Target, the DSP-PTPase phosphatase fused to NAD+ kinase domain-containing protein from a Marinimicrobia bacterium (possibly a single domain of it): MELEHIVNYRKVSDTISTAGQPTRSELELLSEKGFETVVNIAMDDSDGAIPEEEAILTGYGLEYHHIPVVWENPQQYQLGQFFDLMDTKKEEKTFVHCAKNYRVSAFMYLYYILRLGLDEKHAKGVMLPDWNPDQTWTDFIQTALNQA

Starting design, a 64-residue minibinder: MSSEERREFFREQMEILAKLMSEARERGDDELWRALLRIVRAVVKASGIPPKELYRVFRRYYRF

Here is the predicted structure of the unmutated complex.
């Protein structure tokens, strides 16, 4: 019934919400709440992954995009794919998720600072509060910031 | 047009669009598929009918 019950849900802007993996019934809720596009950056074998997610969402009239980011080895080219995709969705109500909103927190932070040009204070505001990235994700973020 | 005639018209549109989208997906015509999906959403919005009712019809005919 309520979006806020989705794992680690955040409303980031009027058009973007982020979260961890929705349940099957929560996928239908996205359509009822007016979302138009779902971006999933978890792997197909992540905790709570739904093999039929694309079919379910398409059946409720949502567009689905999947950029499978390996937790232990995120790739800079995937960040570029994500940026290009999000640029095409600026006028759509978009739901961005992974398993727990940690991958998404990193990708959205980088999108806000590197592609949208917001300052670090505002870009940090899109992340889960108090997320403490491990060395892999710290290095990934720093590499992206250094290559800008 | 009566309320029921209007509902039937929009159900027919869902069936047609679902079949067209299925064909587009099966051919790998992603551009057409996305254009048809935008039309599906517009039709549902314009209908004033609860989206759940129309998407139930869509799901019946769309080949995943």
């Amino acid at each position: 019934m309520e979006l806020e019950h989705i794992v680690n849900y955040r409303k980031v802007s009027d058009t973007i919400s982020t979260a961890g993996q929705p349940t099957r019934s929560e996928l239908e809720l996205l359509s009822e709440k007016g979302f138009e596009t779902v971006v999933n950056i978890a792997m197909d074998d992540s905790d709570g992954a739904i093999p039929e997610e694309e079919a379910i969402l398409t059946g409720y009239g949502l567009e689905y995009h999947h950029i499978p980011v390996v937790w232990e080895n995120p790739q800079q080219y995937q960040l570029g794919q994500f940026f290009d995709l999000m640029d095409t969705k600026k006028e759509e109500k978009t739901f961005v998720h992974c398993a727990k909103n940690y991958r998404v927190s990193a990708f959205m932070y980088l999108y806000y600072i590197l592609r949208l040009g917001l300052d670090e204070k505002h870009a940090k505001g899109v992340m889960l509060p108090d997320w403490n990235p491990d060395q892999t994700w710290t290095d990934f973020i720093q590499t992206a910031l250094n290559q800008a | 047009m009566s309320s029921e005639e209007r509902r039937e018209f929009f159900r027919e549109q869902m069936e047609i669009l679902a079949k067209l989208m299925s064909e587009a997906r099966e051919r790998g015509d992603d551009e057409l598929w996305r254009a048809l999906l935008r039309i599906v959403r517009a039709v549902v919005k314009a209908s004033g009918i609860p989206p759940k009712e129309l998407y139930r019809v869509f799901r019946r005919y769309y080949r995943f």

The site centred on a target helix running from Glu54 to Tyr60, the loop at Gly61 and Leu62, and a strand carrying Glu63 and His65. A second target helix contributed Arg24, Glu28, Ser31 and Glu32. The surface was largely acidic, with two glycines, Gly59 and Gly61, leaving the backbone open to close approach.

The starting binder laid Trp33, Leu37 and Arg41 from its second helix, Tyr55, Phe58 and Arg59 from its third, and Tyr62 and Phe64 from its tail across this surface. Its Arg34 and Lys52 formed salt bridges with target Glu63 and Glu28, respectively.

All structures, and whether each change helped or hurt binding, came from computation and were never checked by experiment. Mutations always refer to the binder, and each mutant was compared with the reference, the leading design at that point.

## Mutant 1: Lys52Glu

Lys52Glu ranked far better than the starting design. The mutation gave up the third helix's salt bridge to target Glu28, and the new glutamate only grazed target Tyr60. The gains appeared elsewhere: binder Arg41 paired with target Glu63, Phe58 reached target Thr58, and Arg59 hydrogen-bonded to the backbone of target Gly59. Losing the lysine may have let the binder settle more favourably, since the glutamate's own contacts did not explain the result. This mutant became the reference.

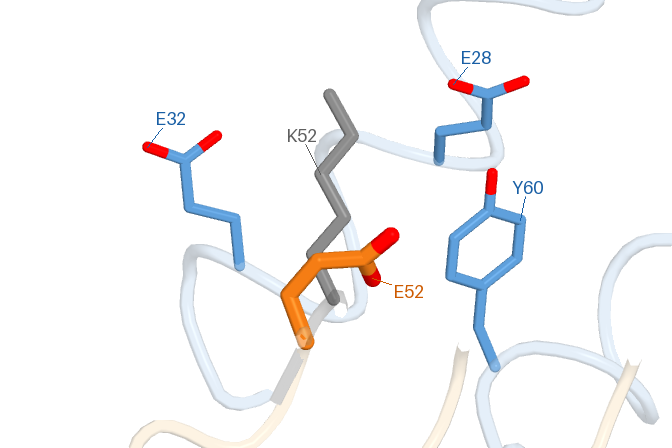
Lys52Glu near target Glu28, Glu32 and Tyr60, with the old side chain in gray, the new one in orange and target residues in blue. Throughout, dashed lines are the polar contacts of just the one model drawn; the text counts only contacts that most of the models share.

## Mutant 2: Phe58Asn

Phe58Asn underperformed badly in silico. The phenylalanine, in the third helix, had covered target Thr58 and Gly59, and with asparagine the binder could not be placed reliably. In this background the interface seemed to depend on the ring's broad nonpolar surface. The reference kept Phe58.

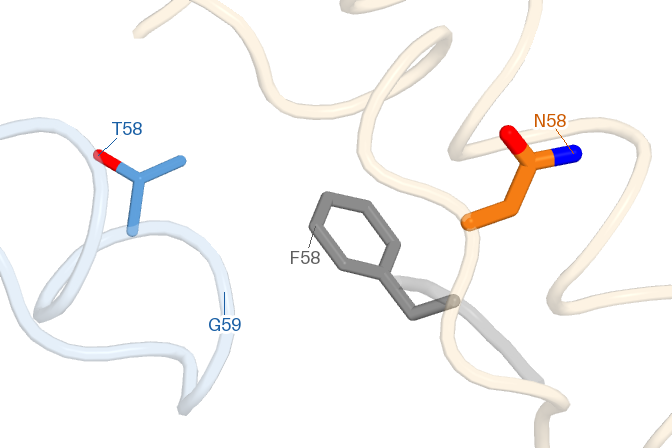
Phe58Asn overlaid on the reference pose, beside target Thr58 and Gly59.

## Mutant 3: Pro51Leu

With Pro51Leu, predicted affinity was much higher. The proline, near the start of the third helix, had made no consistent contact, whereas leucine lay against target Glu28 and Tyr60. The pose shifted too, and binder Leu37 added contacts with target Thr58 and Leu62. The new hydrophobic anchor apparently outweighed several costs: the Arg41 salt bridge and Arg59 backbone hydrogen bond disappeared, Tyr55 left target Gly61, and Arg34 moved near the similarly charged target Lys89. Leu51 was carried forward.

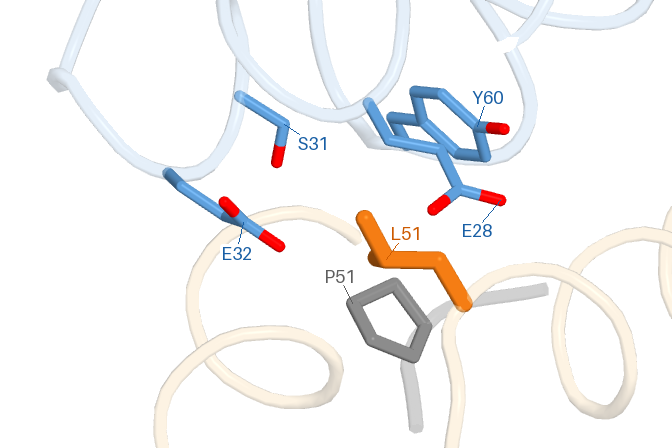
Pro51Leu with the old binder overlaid on the new pose, near target Glu28, Ser31, Glu32 and Tyr60.

## Mutant 4: Arg41Asn/Lys45Arg/Glu52Met/Phe58Leu

Arg41Asn/Lys45Arg/Glu52Met/Phe58Leu ranked far worse, and its binding mode was uncertain. In the reference, Arg41 lay against target Glu36 and Gly61 and hydrogen-bonded to the latter's backbone, while Lys45 only brushed target Ser31 and Gly34. Binder Glu52 now paired with target Arg24, and Phe58 still covered target Thr58 and Gly59. With three substantial contacts altered together, no single mutation could be blamed, and none was kept.

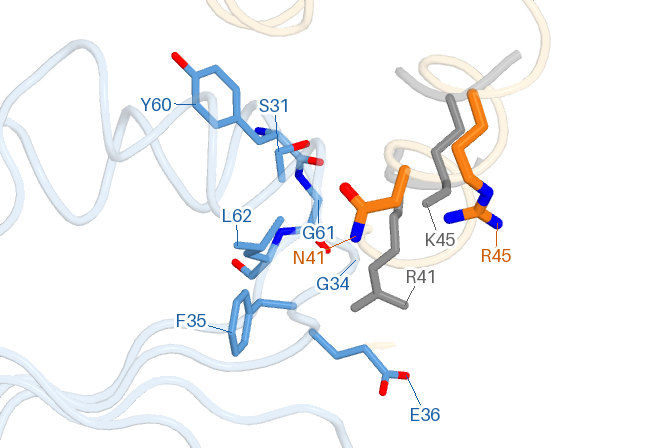
Arg41Asn and Lys45Arg overlaid on the reference pose, near target Ser31, Gly34, Glu36 and Gly61.

## Mutant 5: Arg41Val

On its own, Arg41Val gave a much lower predicted affinity. Valine is too short to copy arginine's reach from the second helix to target Glu36 and Gly61, and its side chain cannot donate a hydrogen bond. No dependable complex emerged, which suggested that length and a polar tip mattered here. Arg41 stayed.

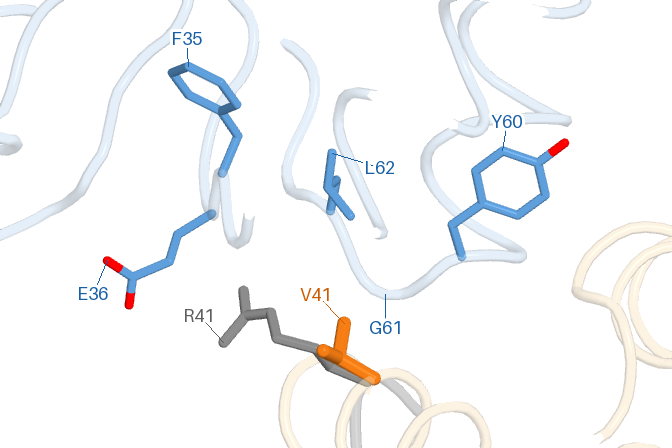
Arg41Val overlaid on the reference pose, facing target Glu36, Tyr60 and Gly61.

## Mutant 6: Glu52Asp

Glu52Asp ranked about level with the reference. Like glutamate, aspartate formed a salt bridge with target Arg24 while sitting near the negative charge of target Glu28. One methylene less evidently did little to that balance of attraction and repulsion. Glu52 was retained.

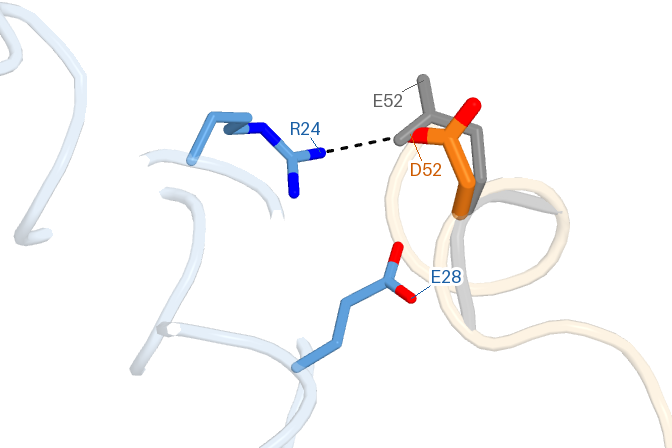
Glu52Asp with target Arg24 and Glu28.

## Mutant 7: Arg59Leu

Arg59Leu underperformed the reference by a wide margin in silico. The arginine had formed a salt bridge from the third helix to target Glu52, and leucine offered only a contact with target Ala55. The binder's own Glu52 also lost its pairing with target Arg24, along with its proximity to target Glu28. With these neighbours, one small nonpolar contact probably could not repay two salt bridges. The reference was unchanged.

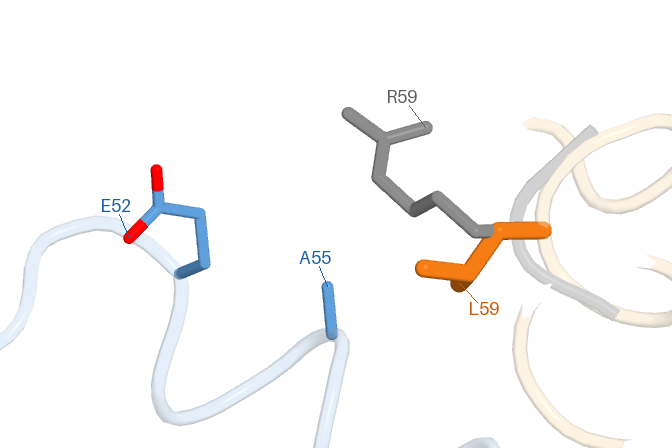
Arg59Leu next to target Glu52 and Ala55.

## Mutant 8: Arg34Thr

Predicted affinity was far lower for Arg34Thr, and the binder's position was poorly defined. From the second helix, arginine had reached target Glu63 to form a salt bridge. Threonine would have relieved any repulsion from target Lys89, but presumably lacked the length and charge to hold this edge of the site. It also favours helices less than arginine does. Arg34 remained.

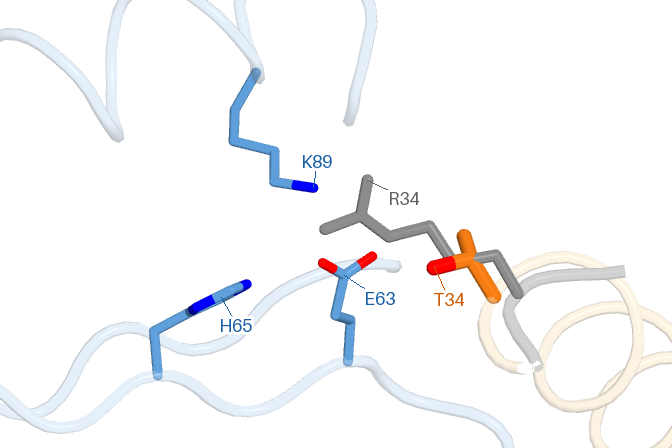
Arg34Thr overlaid on the reference pose, near target Glu63, His65 and Lys89.

## Mutant 9: Leu54Phe/Tyr55Ala/Arg56Glu/Arg59Leu

Leu54Phe/Tyr55Ala/Arg56Glu/Arg59Leu outperformed the reference in silico. All four mutations lay in the third helix. Position 54 went from no lasting contact to a glancing one with target Gly59, and position 56 stayed clear of the target. Binder Ala55 kept the tyrosine's contacts with target Ile56 and Tyr60 but dropped the one with target Ala55. Leu59 replaced the salt bridge to target Glu52 with packing against that residue and target Ile56.

Binder Glu52 again lost target Arg24, but this time Met21, Val40 and Tyr62 gained contacts with target Thr58, Gly59 and Ala55, respectively. Removing the bulky tyrosine may have let the helices sit closer, giving Leu59 a fit it had lacked alone, although the credit belonged to the set. All four mutations entered the reference.

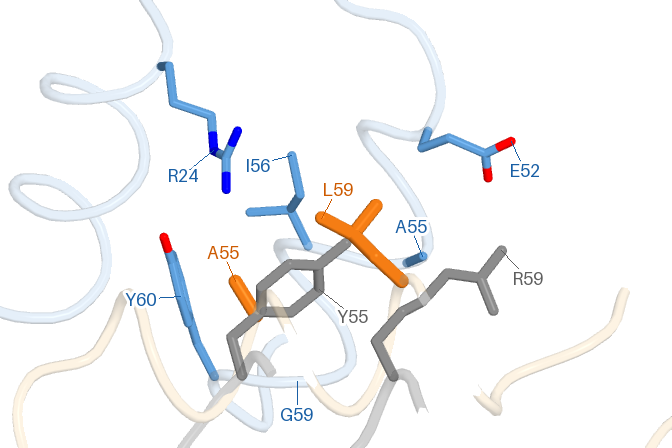
Tyr55Ala and Arg59Leu facing target Glu52, Ala55, Ile56 and Tyr60.

## Mutant 10: Phe58Asn

Phe58Asn, now made in the remodelled third helix, ranked better than the reference. Where phenylalanine had simply rested on target Thr58 and Gly59, asparagine hydrogen-bonded to target Thr58 and the backbone of target Ala55, while still touching Gly59. Binder Trp33 gained target His65 and Leu51 gained target Ser31. Meanwhile Arg34's salt bridge to target Glu63 became a packing contact, and Val40 left target Gly59.

The same mutation had been very costly in mutant 2. The intervening changes had plausibly brought this position to where a short amide could find hydrogen-bond partners. Asn58 was carried forward.

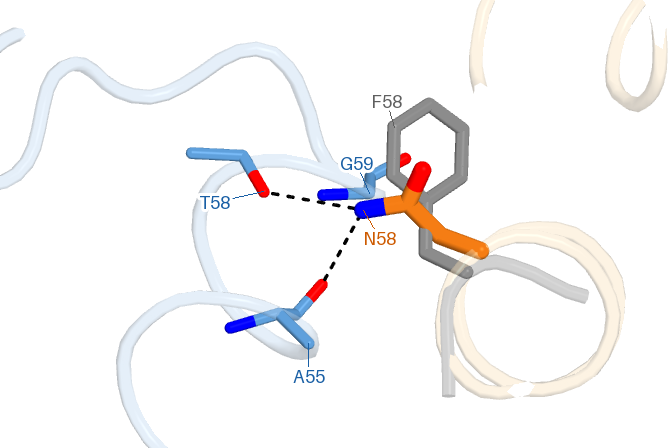
Phe58Asn with target Ala55, Thr58 and Gly59.

## Mutant 11: Met21Tyr/Arg41Lys/Glu52Met/Phe64His

Met21Tyr/Arg41Lys/Glu52Met/Phe64His had a much lower predicted affinity. Tyr21, in the first helix, kept target Thr58 and added a hydrogen bond to target Glu54, and Lys41 still touched target Gly61. Met52 removed the charge near target Glu28 but made only faint contacts. In the tail, His64 lost phenylalanine's contact with target Glu54.

Elsewhere, Tyr62 lost its hydrogen bond to target Glu54, Leu37 left target Leu62, and Leu51 left target Ser31. These losses may have outweighed a new hydrogen bond from Arg25 to the backbone of target Tyr64 and the restored Arg34 salt bridge, which again came with target Lys89 nearby. The set was discarded.

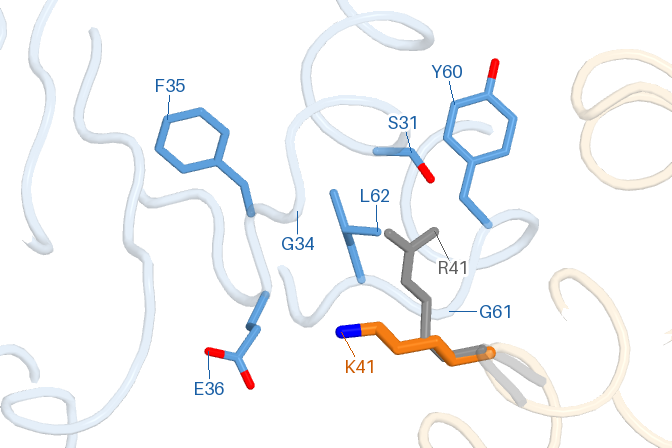
Arg41Lys near target Glu36, Tyr60, Gly61 and Leu62.

## Mutant 12: Tyr62Glu

Tyr62Glu ranked far below the reference. The tail tyrosine had hydrogen-bonded to target Glu54 and spread over target Glu54, Ala55 and Thr58. Glutamate removed the ring and would have put a negative charge beside an acidic residue, a likely reason that no convincing binding mode was found. Tyr62 was kept.

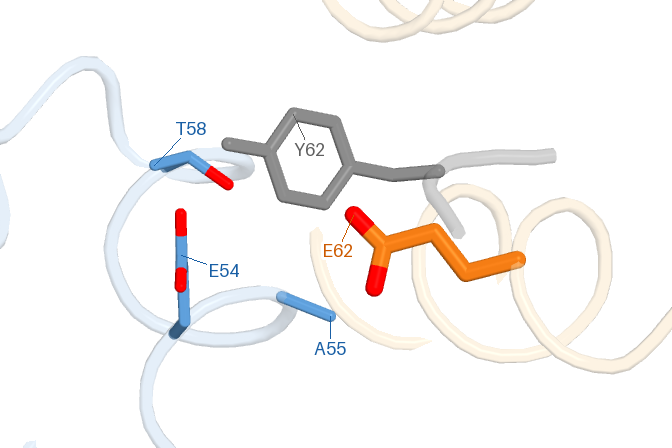
Tyr62Glu overlaid on the reference pose, beside target Glu54, Ala55 and Thr58.

## Mutant 13: Ala55Tyr

Restoring the original residue with Ala55Tyr made predicted affinity far lower and left the pose unresolved. Alanine had nestled against target Ile56 and Tyr60. Tyrosine had been accommodated in earlier designs, but the arrangement with Leu59 and Asn58 apparently left no room for it. The reference retained Ala55.

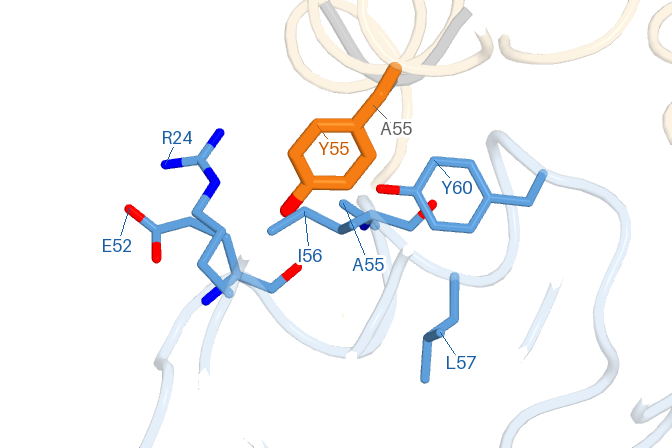
Ala55Tyr overlaid on the reference pose, near target Ala55, Ile56 and Tyr60.

## Mutant 14: Arg41Asp/Leu51Phe/Glu52Asp/Tyr62Phe

Arg41Asp/Leu51Phe/Glu52Asp/Tyr62Phe underperformed severely in silico and could not be positioned with any certainty. Asp41 put a short acid where arginine had met target Gly61. Phe51 added bulk where leucine had fitted against target Glu28, Ser31 and Tyr60, and Phe62 lacked the hydroxyl for bonding to target Glu54. Asp52 preserved the charge near target Glu28 and had been neutral in an earlier background, so the other three were likelier causes. None was adopted.

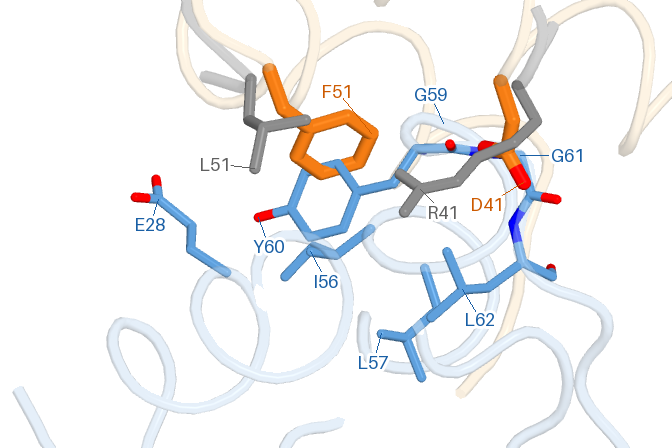
Arg41Asp and Leu51Phe overlaid on the reference pose, near target Glu28, Tyr60 and Gly61.

## Mutant 15: Leu37Phe/Leu51Ile/Phe54Trp/Tyr62Phe

Leu37Phe/Leu51Ile/Phe54Trp/Tyr62Phe ranked much worse. Phe37 met the same target residues as leucine had: Thr58, Gly61, Leu62 and Glu63. Ile51 exchanged target Glu28 for Glu32, Trp54 reached target Tyr60, and Phe62 lost target Glu54 while gaining Gly59. Although Arg41 gained hydrogen bonds to the target backbone, Trp33 and Arg34 both left target Glu63, and Trp33 also left target His65. The larger Phe37 may have lifted its neighbours off the strand, but its effect could not be separated from the others. The reference stood.

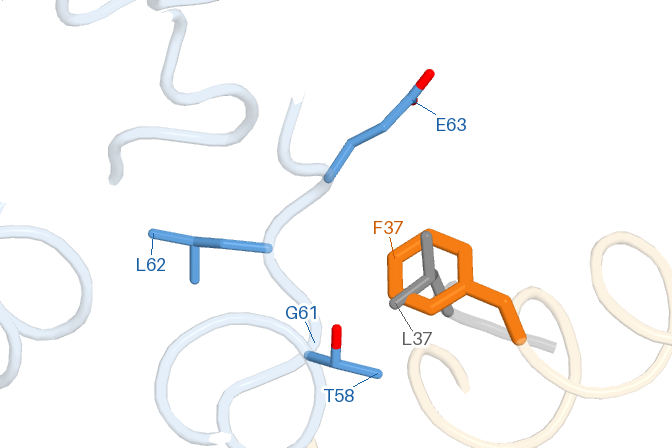
Leu37Phe against target Thr58, Gly61, Leu62 and Glu63.

## Mutant 16: Val40Ala

For Val40Ala, predicted affinity was much lower, with no trustworthy placement of the binder. Valine had sat against target Gly61 from the second helix. Because glycine has no side chain, the binder must supply the volume at such a contact, and alanine probably left a gap or weakened the binder's own packing. Val40 stayed.

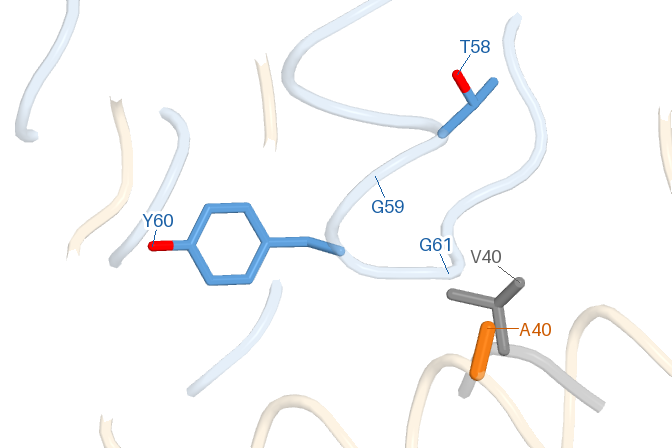
Val40Ala overlaid on the reference pose, facing target Gly59, Tyr60 and Gly61.

## The final design

Mutant 10 was the best design overall. It carried Pro51Leu/Lys52Glu/Leu54Phe/Tyr55Ala/Arg56Glu/Phe58Asn/Arg59Leu, all in the third helix, and ranked far better than the start, with a confidently predicted interface.

Final sequence: MSSEERREFFREQMEILAKLMSEARERGDDELWRALLRIVRAVVKASGIPLEEFAEVNLRYYRF

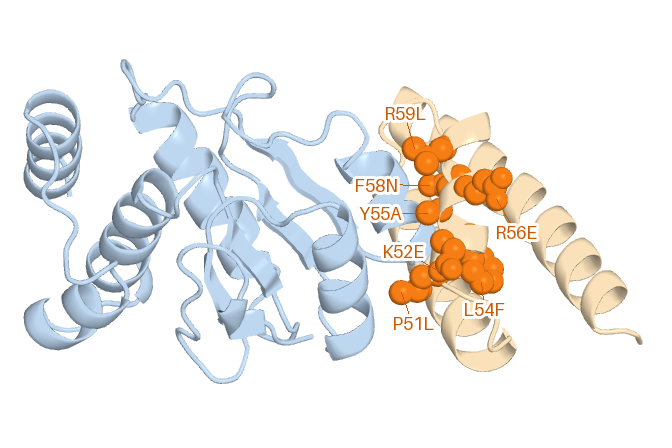
The final complex, with the target in pale blue, the binder in pale orange and side chains that differ from the start as orange spheres.

## What the predictions favoured

The predictions favoured close nonpolar packing around target residues 54 to 63, secured by a few polar contacts. On the binder's second helix, Leu37 and Val40 covered target Gly61, and Trp33 met the strand at target Glu63 and His65. Long arginines were preferred at 34 and 41 over threonine and valine, respectively.

On the third helix, the preference was for leucine at 51 against target Tyr60, and for an acid of either length at 52. A small Ala55, a nonpolar Leu59 beside target Ile56, and Asn58 bonding to target Ala55 and Thr58 completed that face. Tyr62 in the tail supplied both a ring and a hydrogen bond at target Glu54, which also paired with binder Arg25.

The changes to avoid were shortening positions 34, 40 or 41, placing an acid at 62, and restoring bulk at 55 in the final arrangement. Leu59 and Asn58 were favoured only alongside other changes to the third helix, so neither should be transferred to a new design alone.